# Substitutions in a nanobody against a MarR family regulator

The target is a DNA-binding MarR family transcriptional regulator from Actinomycetes.

Target sequence: MTTRWLDQDERAVWMRLQVIGEWLPNAVEAQLRRDAGLTRYEYYVLVILSESPDRSRLMSDLAAATNGSLSRLSHAAAKLEANGFITRDFAPGQRRSTMATLTEEGWRKLVDAAPGHVENVRQLLFDRLTPEQTKALLDALDPLFGPGWQVRVGLPPNC

Starting nanobody, numbered sequentially along the chain: QVQLQESGGGLVQAGGSLRLSCAASGSTSSISYMGWYRQAPGKLRELVAAISRHGYTIYADSVKGRFTISRDNAKNTVYLQMNSLKAEDTAVYYCNAITFLFGLLQQYWGQGTQVTVSS

Computed backbone of the complex, before any changes:
Amino acid sequence: MTTRWLDQDERAVWMRLQVIGEWLPNAVEAQLRRDAGLTRYEYYVLVILSESPDRSRLMSDLAAATNGSLSRLSHAAAKLEANGFITRDFAPGQRRSTMATLTEEGWRKLVDAAPGHVENVRQLLFDRLTPEQTKALLDALDPLFGPGWQVRVGLPPNC
Amino acid sequence: QVQLQESGGGLVQAGGSLRLSCAASGSTSSISYMGWYRQAPGKLRELVAAISRHGYTIYADSVKGRFTISRDNAKNTVYLQMNSLKAEDTAVYYCNAITFLFGLLQQYWGQGTQVTVSS
């Protein structure tokens, strides 16, 4: 079997994706910590809860939806609960299962954080691209995802 | 894109009632919350009420018990029933929609409708 080595353009793209994969999440976290006092993970926990029926999820389901361990989620939840953004209680009819619920204060925190978060995303990426480049990037990224990827990451179809 | 169209504003005497409507069009399946904000001259825009796609409601303390938000999913429309209106409710009322794009909240705004409460 002969190795199908990457060509010059393929290596350049790979290098940029690797760098962005490290840099972009860190830059997002830096802004959220500075302006909202939230880690990126805490922010996404609030988002997932805000989208959930009754703004609640089992802790095990929430950990899966946020791609975190139960231990990581429990640590984040303790901080969010201490700040009044969520509550935790035993799930109805389920022994040893805990339900996390978004509070009104948590919802207001999330909504208040959104403008600064969106502005950061614009500054990090979309203000640096033309509309044509943004569309070209979307067209290039789409084939990398399999069918139904939106559902697997908690997004509506046709996103 | 989501487009929002408000209606129902106007002039009303204190103690009276008005009903605001906001119809959403465009990419409405992604809307997670719809609601109302208001802005009086010289003041910041403030939340009045919001309702989730699942029917969960949120109200500002100043309007609890007097205002009721509701939705008609078939029409992608939310309503704000405003009872026992006070002079301090005078403001431009803006419809708002919140969508999610992979954890990124996006907001959309209507053009606003004036509500004036006379003494």

Every structure, gain, loss and neutral effect described here is a computational estimate rather than a measurement.

## I58L

Problem: What happens when Ile58, in the binder's CDR2 loop, becomes its isomer leucine?

Solution: The modelled interface deteriorates, and the starting sequence remains the working design. Ile58 rests against the target's Glu104 and Trp107, whereas the leucine variant cannot be placed reliably. Since size and hydrophobicity hardly change, the branching of the side chain may matter.

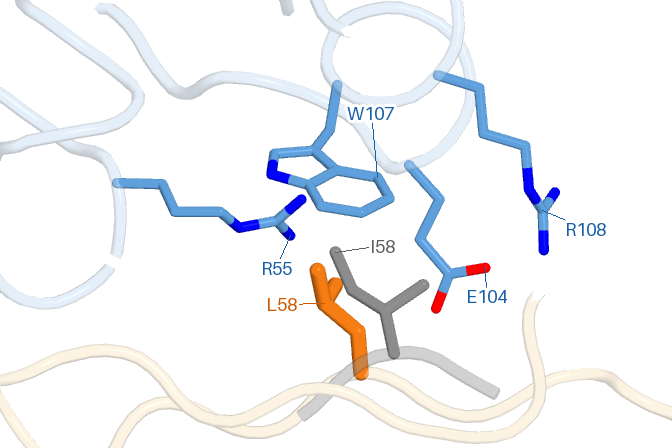
I58L, with the old side chain gray, the new one orange, and target residues including Glu104 and Trp107 blue. These views use one predicted model apiece and draw its polar contacts as dashes; the text goes by what most predictions agree on, which may be fewer bonds.

## G103F

Problem: What does a phenyl ring do in place of Gly103 in CDR3?

Solution: It is predicted to stabilize the complex, and G103F enters the working design. Glycine only grazes Tyr43, Tyr44 and Val47 on a target helix, while phenylalanine lies against that helix's Tyr44, Val47 and Ile48. The ring probably buries hydrophobic surface that glycine leaves uncovered.

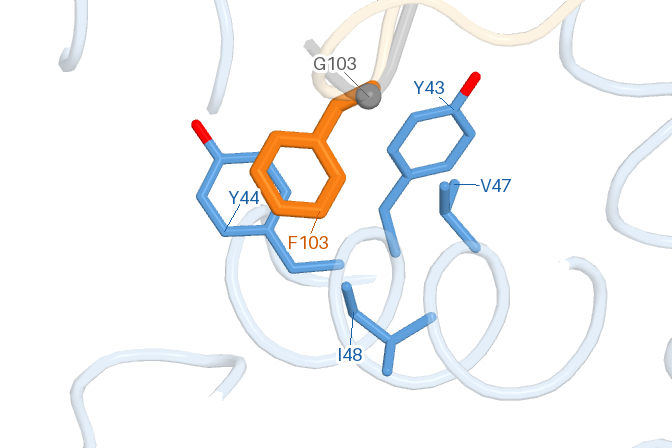
G103F beside target Tyr43, Tyr44, Val47 and Ile48.

## H54W

Problem: How does the larger tryptophan compare with His54 in CDR2?

Solution: The two are about level by the score, so histidine stays. Both hydrogen-bond to the backbone of target Glu51 and touch target Pro53. Tryptophan also reaches target Ser52, but this small polar neighbor seems to offer little.

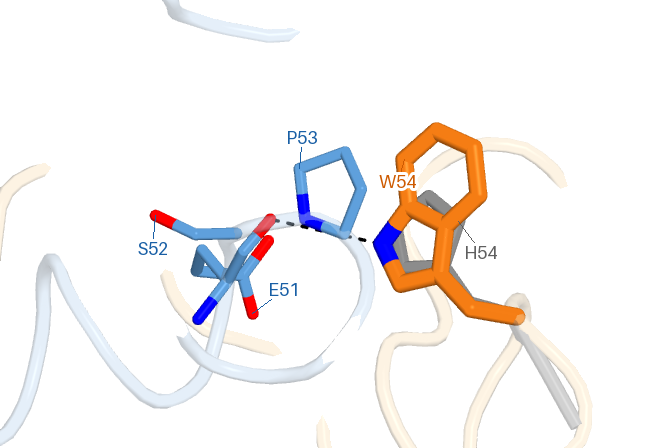
H54W beside target Glu51, Ser52 and Pro53.

## Y33K

Problem: What follows when lysine replaces Tyr33 in CDR1?

Solution: The variant is far less likely to bind, by the model, and is dropped. Tyr33 sits against the target's Ser50 and Trp107 and hydrogen-bonds to that serine's backbone. A flexible, charged chain probably cannot stand in for the ring, though there is no dependable structure to check.

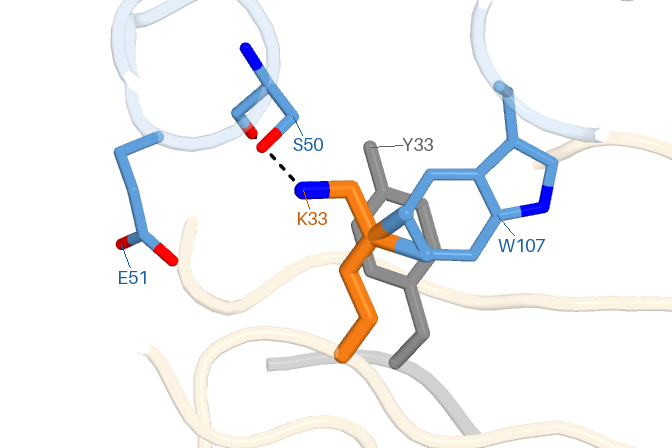
Y33K beside target Ser50, Glu51 and Trp107.

## I58Y and F103L

Problem: Suppose one trial puts tyrosine at 58 in CDR2 and leucine at 103 in CDR3. How does the pair fare?

Solution: It is predicted to destabilize the complex greatly, and neither substitution is kept. The pair replaces both the isoleucine on target Glu104 and Trp107 and the ring on target Tyr44, Val47 and Ile48. The new arrangement is uncertain, and the loss cannot be assigned to either change alone.

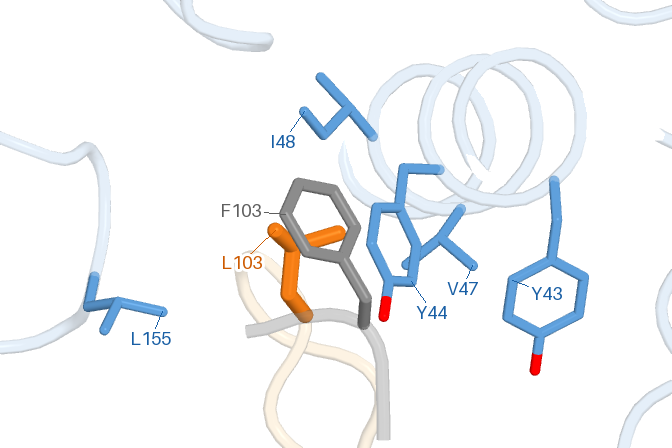
F103L beside target Tyr44, Val47 and Ile48.

## F103Y

Problem: What does adding a hydroxyl to the binder's Phe103 do?

Solution: The modelled interaction is about as strong as before, and Phe103 remains. Tyrosine keeps target Tyr44 but trades Val47 and Ile48 for Tyr43 on the same helix, while its backbone hydrogen-bonds to target His117. These gains and losses may cancel.

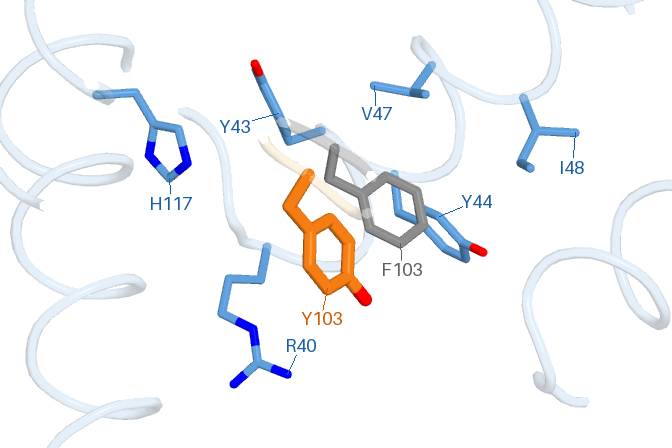
F103Y beside target Tyr43, Tyr44, Val47, Ile48 and His117.

## I58W

Problem: How does CDR2 respond to tryptophan at position 58?

Solution: The modelled interface deteriorates sharply, so Ile58 stays. Tryptophan touches and hydrogen-bonds to target Glu104 but loses target Trp107. Elsewhere, binder Phe102 loses target Val153, suggesting that the bulky indole disturbs how the nanobody sits.

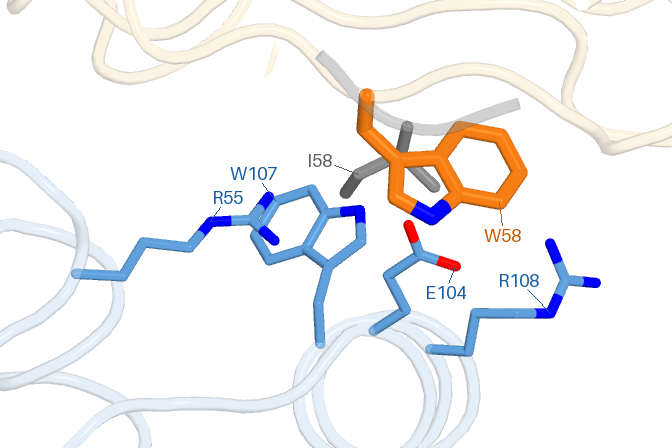
I58W beside target Glu104 and Trp107.

## F100Y

Problem: What if Phe100 in CDR3 becomes tyrosine?

Solution: The variant is inferior by the score and is set aside. Phenylalanine meets the target's Val47, Glu51 and Leu110, while tyrosine keeps only the first two. A hydroxyl on a rigid ring may be awkward to accommodate here.

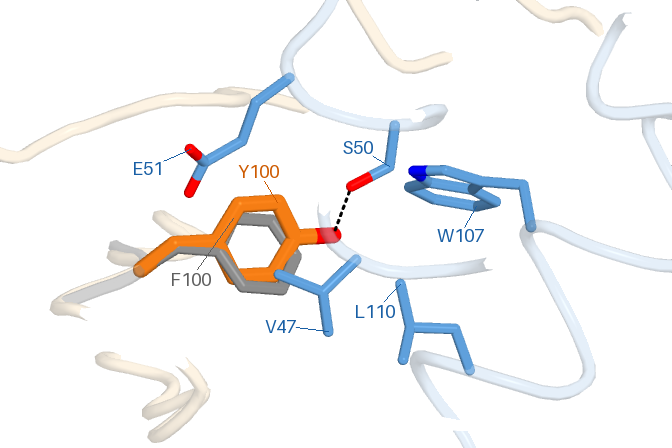
F100Y beside target Val47, Glu51 and Leu110.

## A50V

Problem: What comes of enlarging Ala50 in CDR2 to valine?

Solution: The modelled interaction gets stronger, and A50V joins the working design. Both residues touch target Trp107, and binder framework residue Leu47 now loses its contact with that ring. Valine may cover the indole more snugly, but the contacts alone do not explain the gain.

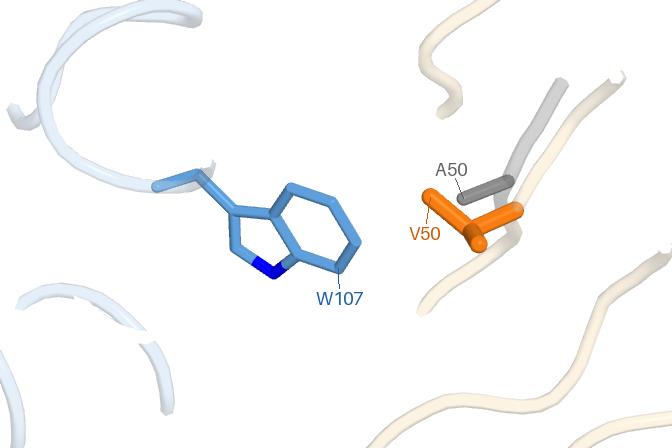
A50V beside target Trp107.

## R53Y

Problem: What is the effect of exchanging Arg53 in CDR2 for tyrosine?

Solution: The exchange is predicted to destabilize the complex, so arginine is retained. Arg53 forms a salt bridge with target Glu51, whereas tyrosine finds no lasting partner. Losing the charge pair is the likely cost.

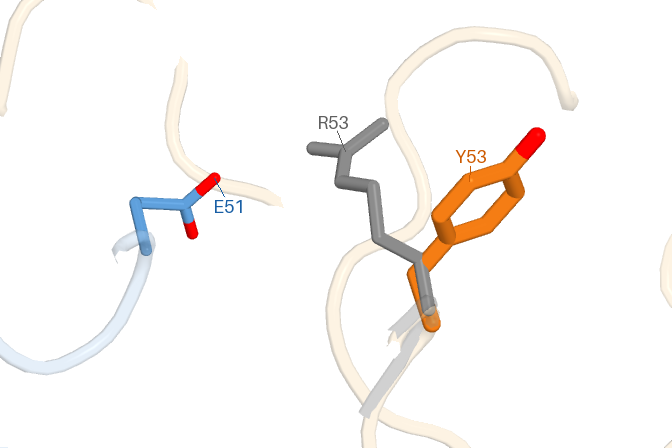
R53Y beside target Glu51.

## F102E

Problem: How does glutamate perform in place of Phe102 in CDR3?

Solution: The modelled interaction gets weaker, and Phe102 stays. The ring leans on the target's Val153 and Leu155, but glutamate holds only the leucine. A carboxylate is presumably a poor match for these nonpolar side chains.

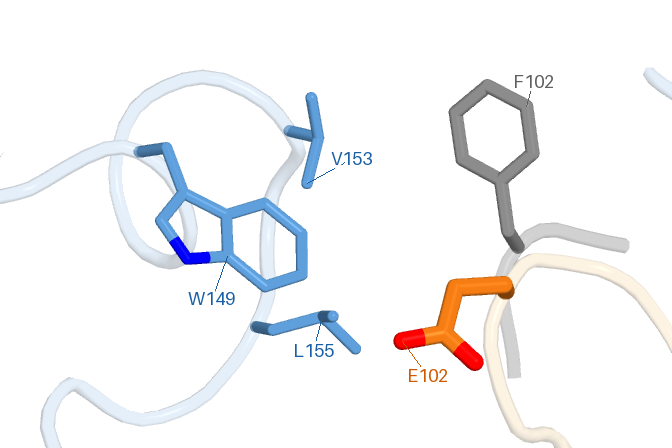
F102E beside target Trp149, Val153 and Leu155.

## Y56F

Problem: What happens when Tyr56 in CDR2 gives up its hydroxyl?

Solution: Predicted stability is essentially unchanged, and the working design keeps tyrosine. The hydrogen bond to target Arg55 disappears, but the ring still lies against that arginine. The ring therefore seems to matter more than the hydroxyl.

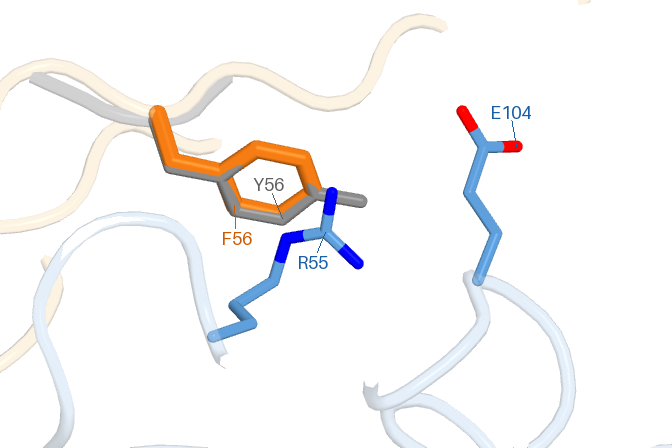
Y56F beside target Arg55 and Glu104.

## S32R

Problem: What does a long, positive arginine do in place of Ser32 in CDR1?

Solution: It makes the nanobody less likely to bind, by the model, and is not adopted. Serine's hydrogen bond to target Glu51 gives way to close contact and a salt bridge, but binder Arg53 loses its own bridge to that glutamate. The two arginines appear to compete.

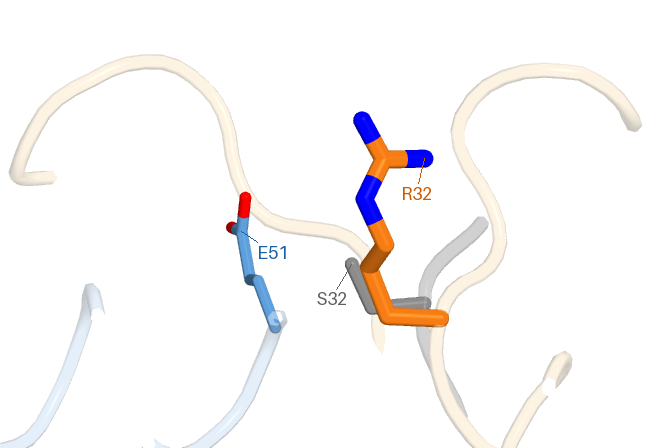
S32R beside target Glu51.

## F100R and L101E

Problem: What if the CDR3 neighbors Phe100 and Leu101 become arginine and glutamate together?

Solution: The modelled interface improves, and both substitutions are carried forward. Arg100 gives up target Leu110, keeps target Val47 and Glu51, and adds a salt bridge to that glutamate without displacing binder Arg53. Of the leucine's target partners, Leu155, Pro156 and Cys159, Glu101 retains only the last.

Elsewhere, binder Ser32 loses its hydrogen bond to target Glu51, and binder Leu105 trades the target's Val111 and Ala114 for Val47. The new bridge may outweigh the losses, but this trial cannot separate the two substitutions.

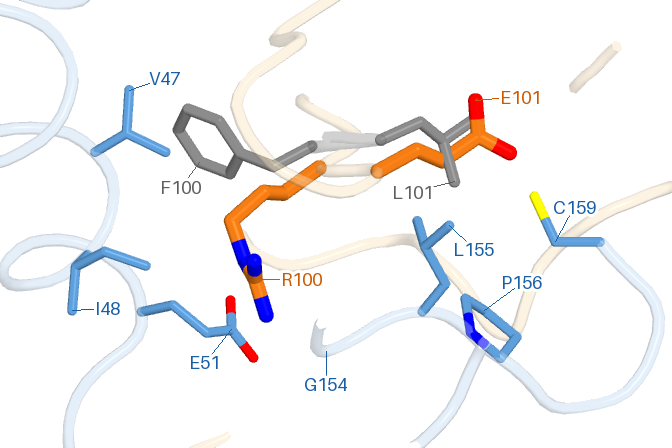
F100R and L101E beside target Val47, Glu51, Leu155, Pro156 and Cys159.

## Y59I

Problem: How does isoleucine compare with Tyr59 in CDR2?

Solution: The variant is about as likely to bind, by the model, so Tyr59 remains. In the working design, tyrosine only brushes target Arg108, and isoleucine makes no persistent contact. Little seems to depend on this side chain.

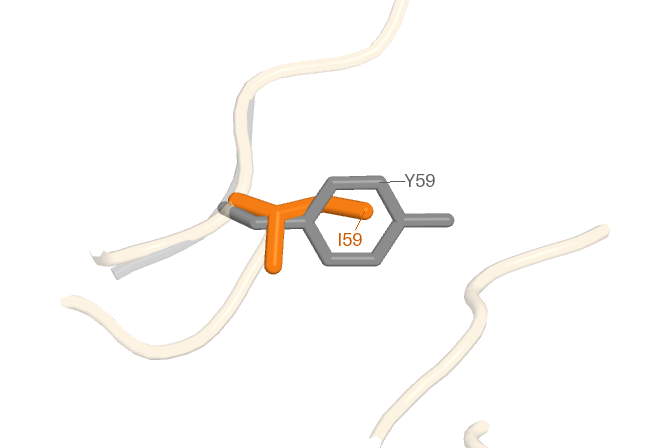
Y59I, with no target residue near enough to be drawn.

## S30L

Problem: What results when polar Ser30 in CDR1 becomes hydrophobic leucine?

Solution: The designs are comparable by the score, and serine stays. It has no regular contact with the target, while leucine reaches target Pro156. That added contact may bury too little surface to matter.

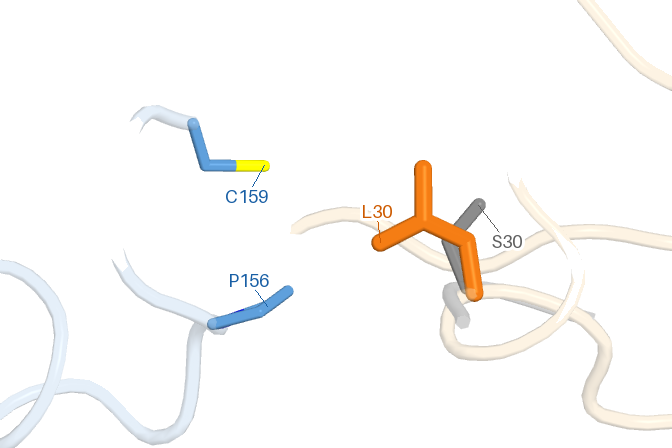
S30L beside target Pro156 and Cys159.

## What this target wants from a binder

The best design overall carries A50V, F100R, L101E and G103F. It is far superior to the start by the score, and its interface is predicted with confidence.

Final sequence: QVQLQESGGGLVQAGGSLRLSCAASGSTSSISYMGWYRQAPGKLRELVAVISRHGYTIYADSVKGRFTISRDNAKNTVYLQMNSLKAEDTAVYYCNAITREFFLLQQYWGQGTQVTVSS

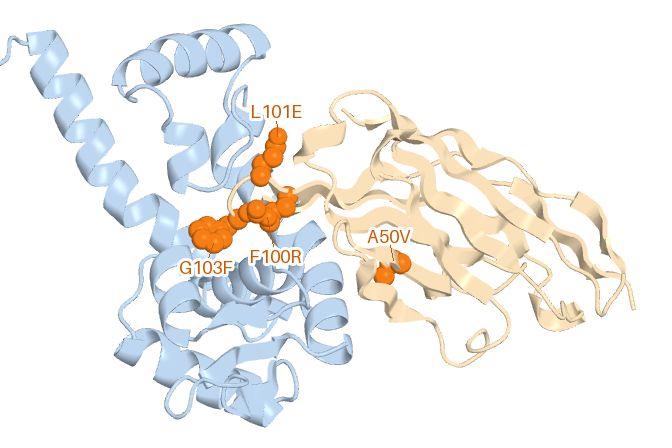
The final complex, with the target pale blue, the binder pale orange and the side chains that differ from the start as orange spheres.

The predictions favor nonpolar cover for three target patches. Target Trp107 is met by the binder's Tyr33, Val50, Ile58 and Ile98, an aromatic ring and compact branched side chains. The target helix bearing Tyr44, Val47 and Ile48 suits phenylalanine or tyrosine at binder position 103, and target Val153 and Leu155 suit phenylalanine at 102.

They also favor positive charge around target Glu51, supplied by binder Arg53 and Arg100, the latter tested only alongside Glu101. Rings at binder positions 54 and 56 meet the neighboring target loop and tolerate the aromatic exchanges tried, while the substitutions at 30 and 59 make little difference.

On the binder, the predictions disfavor lysine at 33, glutamate at 102, leucine or tryptophan at 58, and tyrosine at 53 or 100. They also disfavor arginine at 32, where a new salt bridge comes at the expense of an existing one.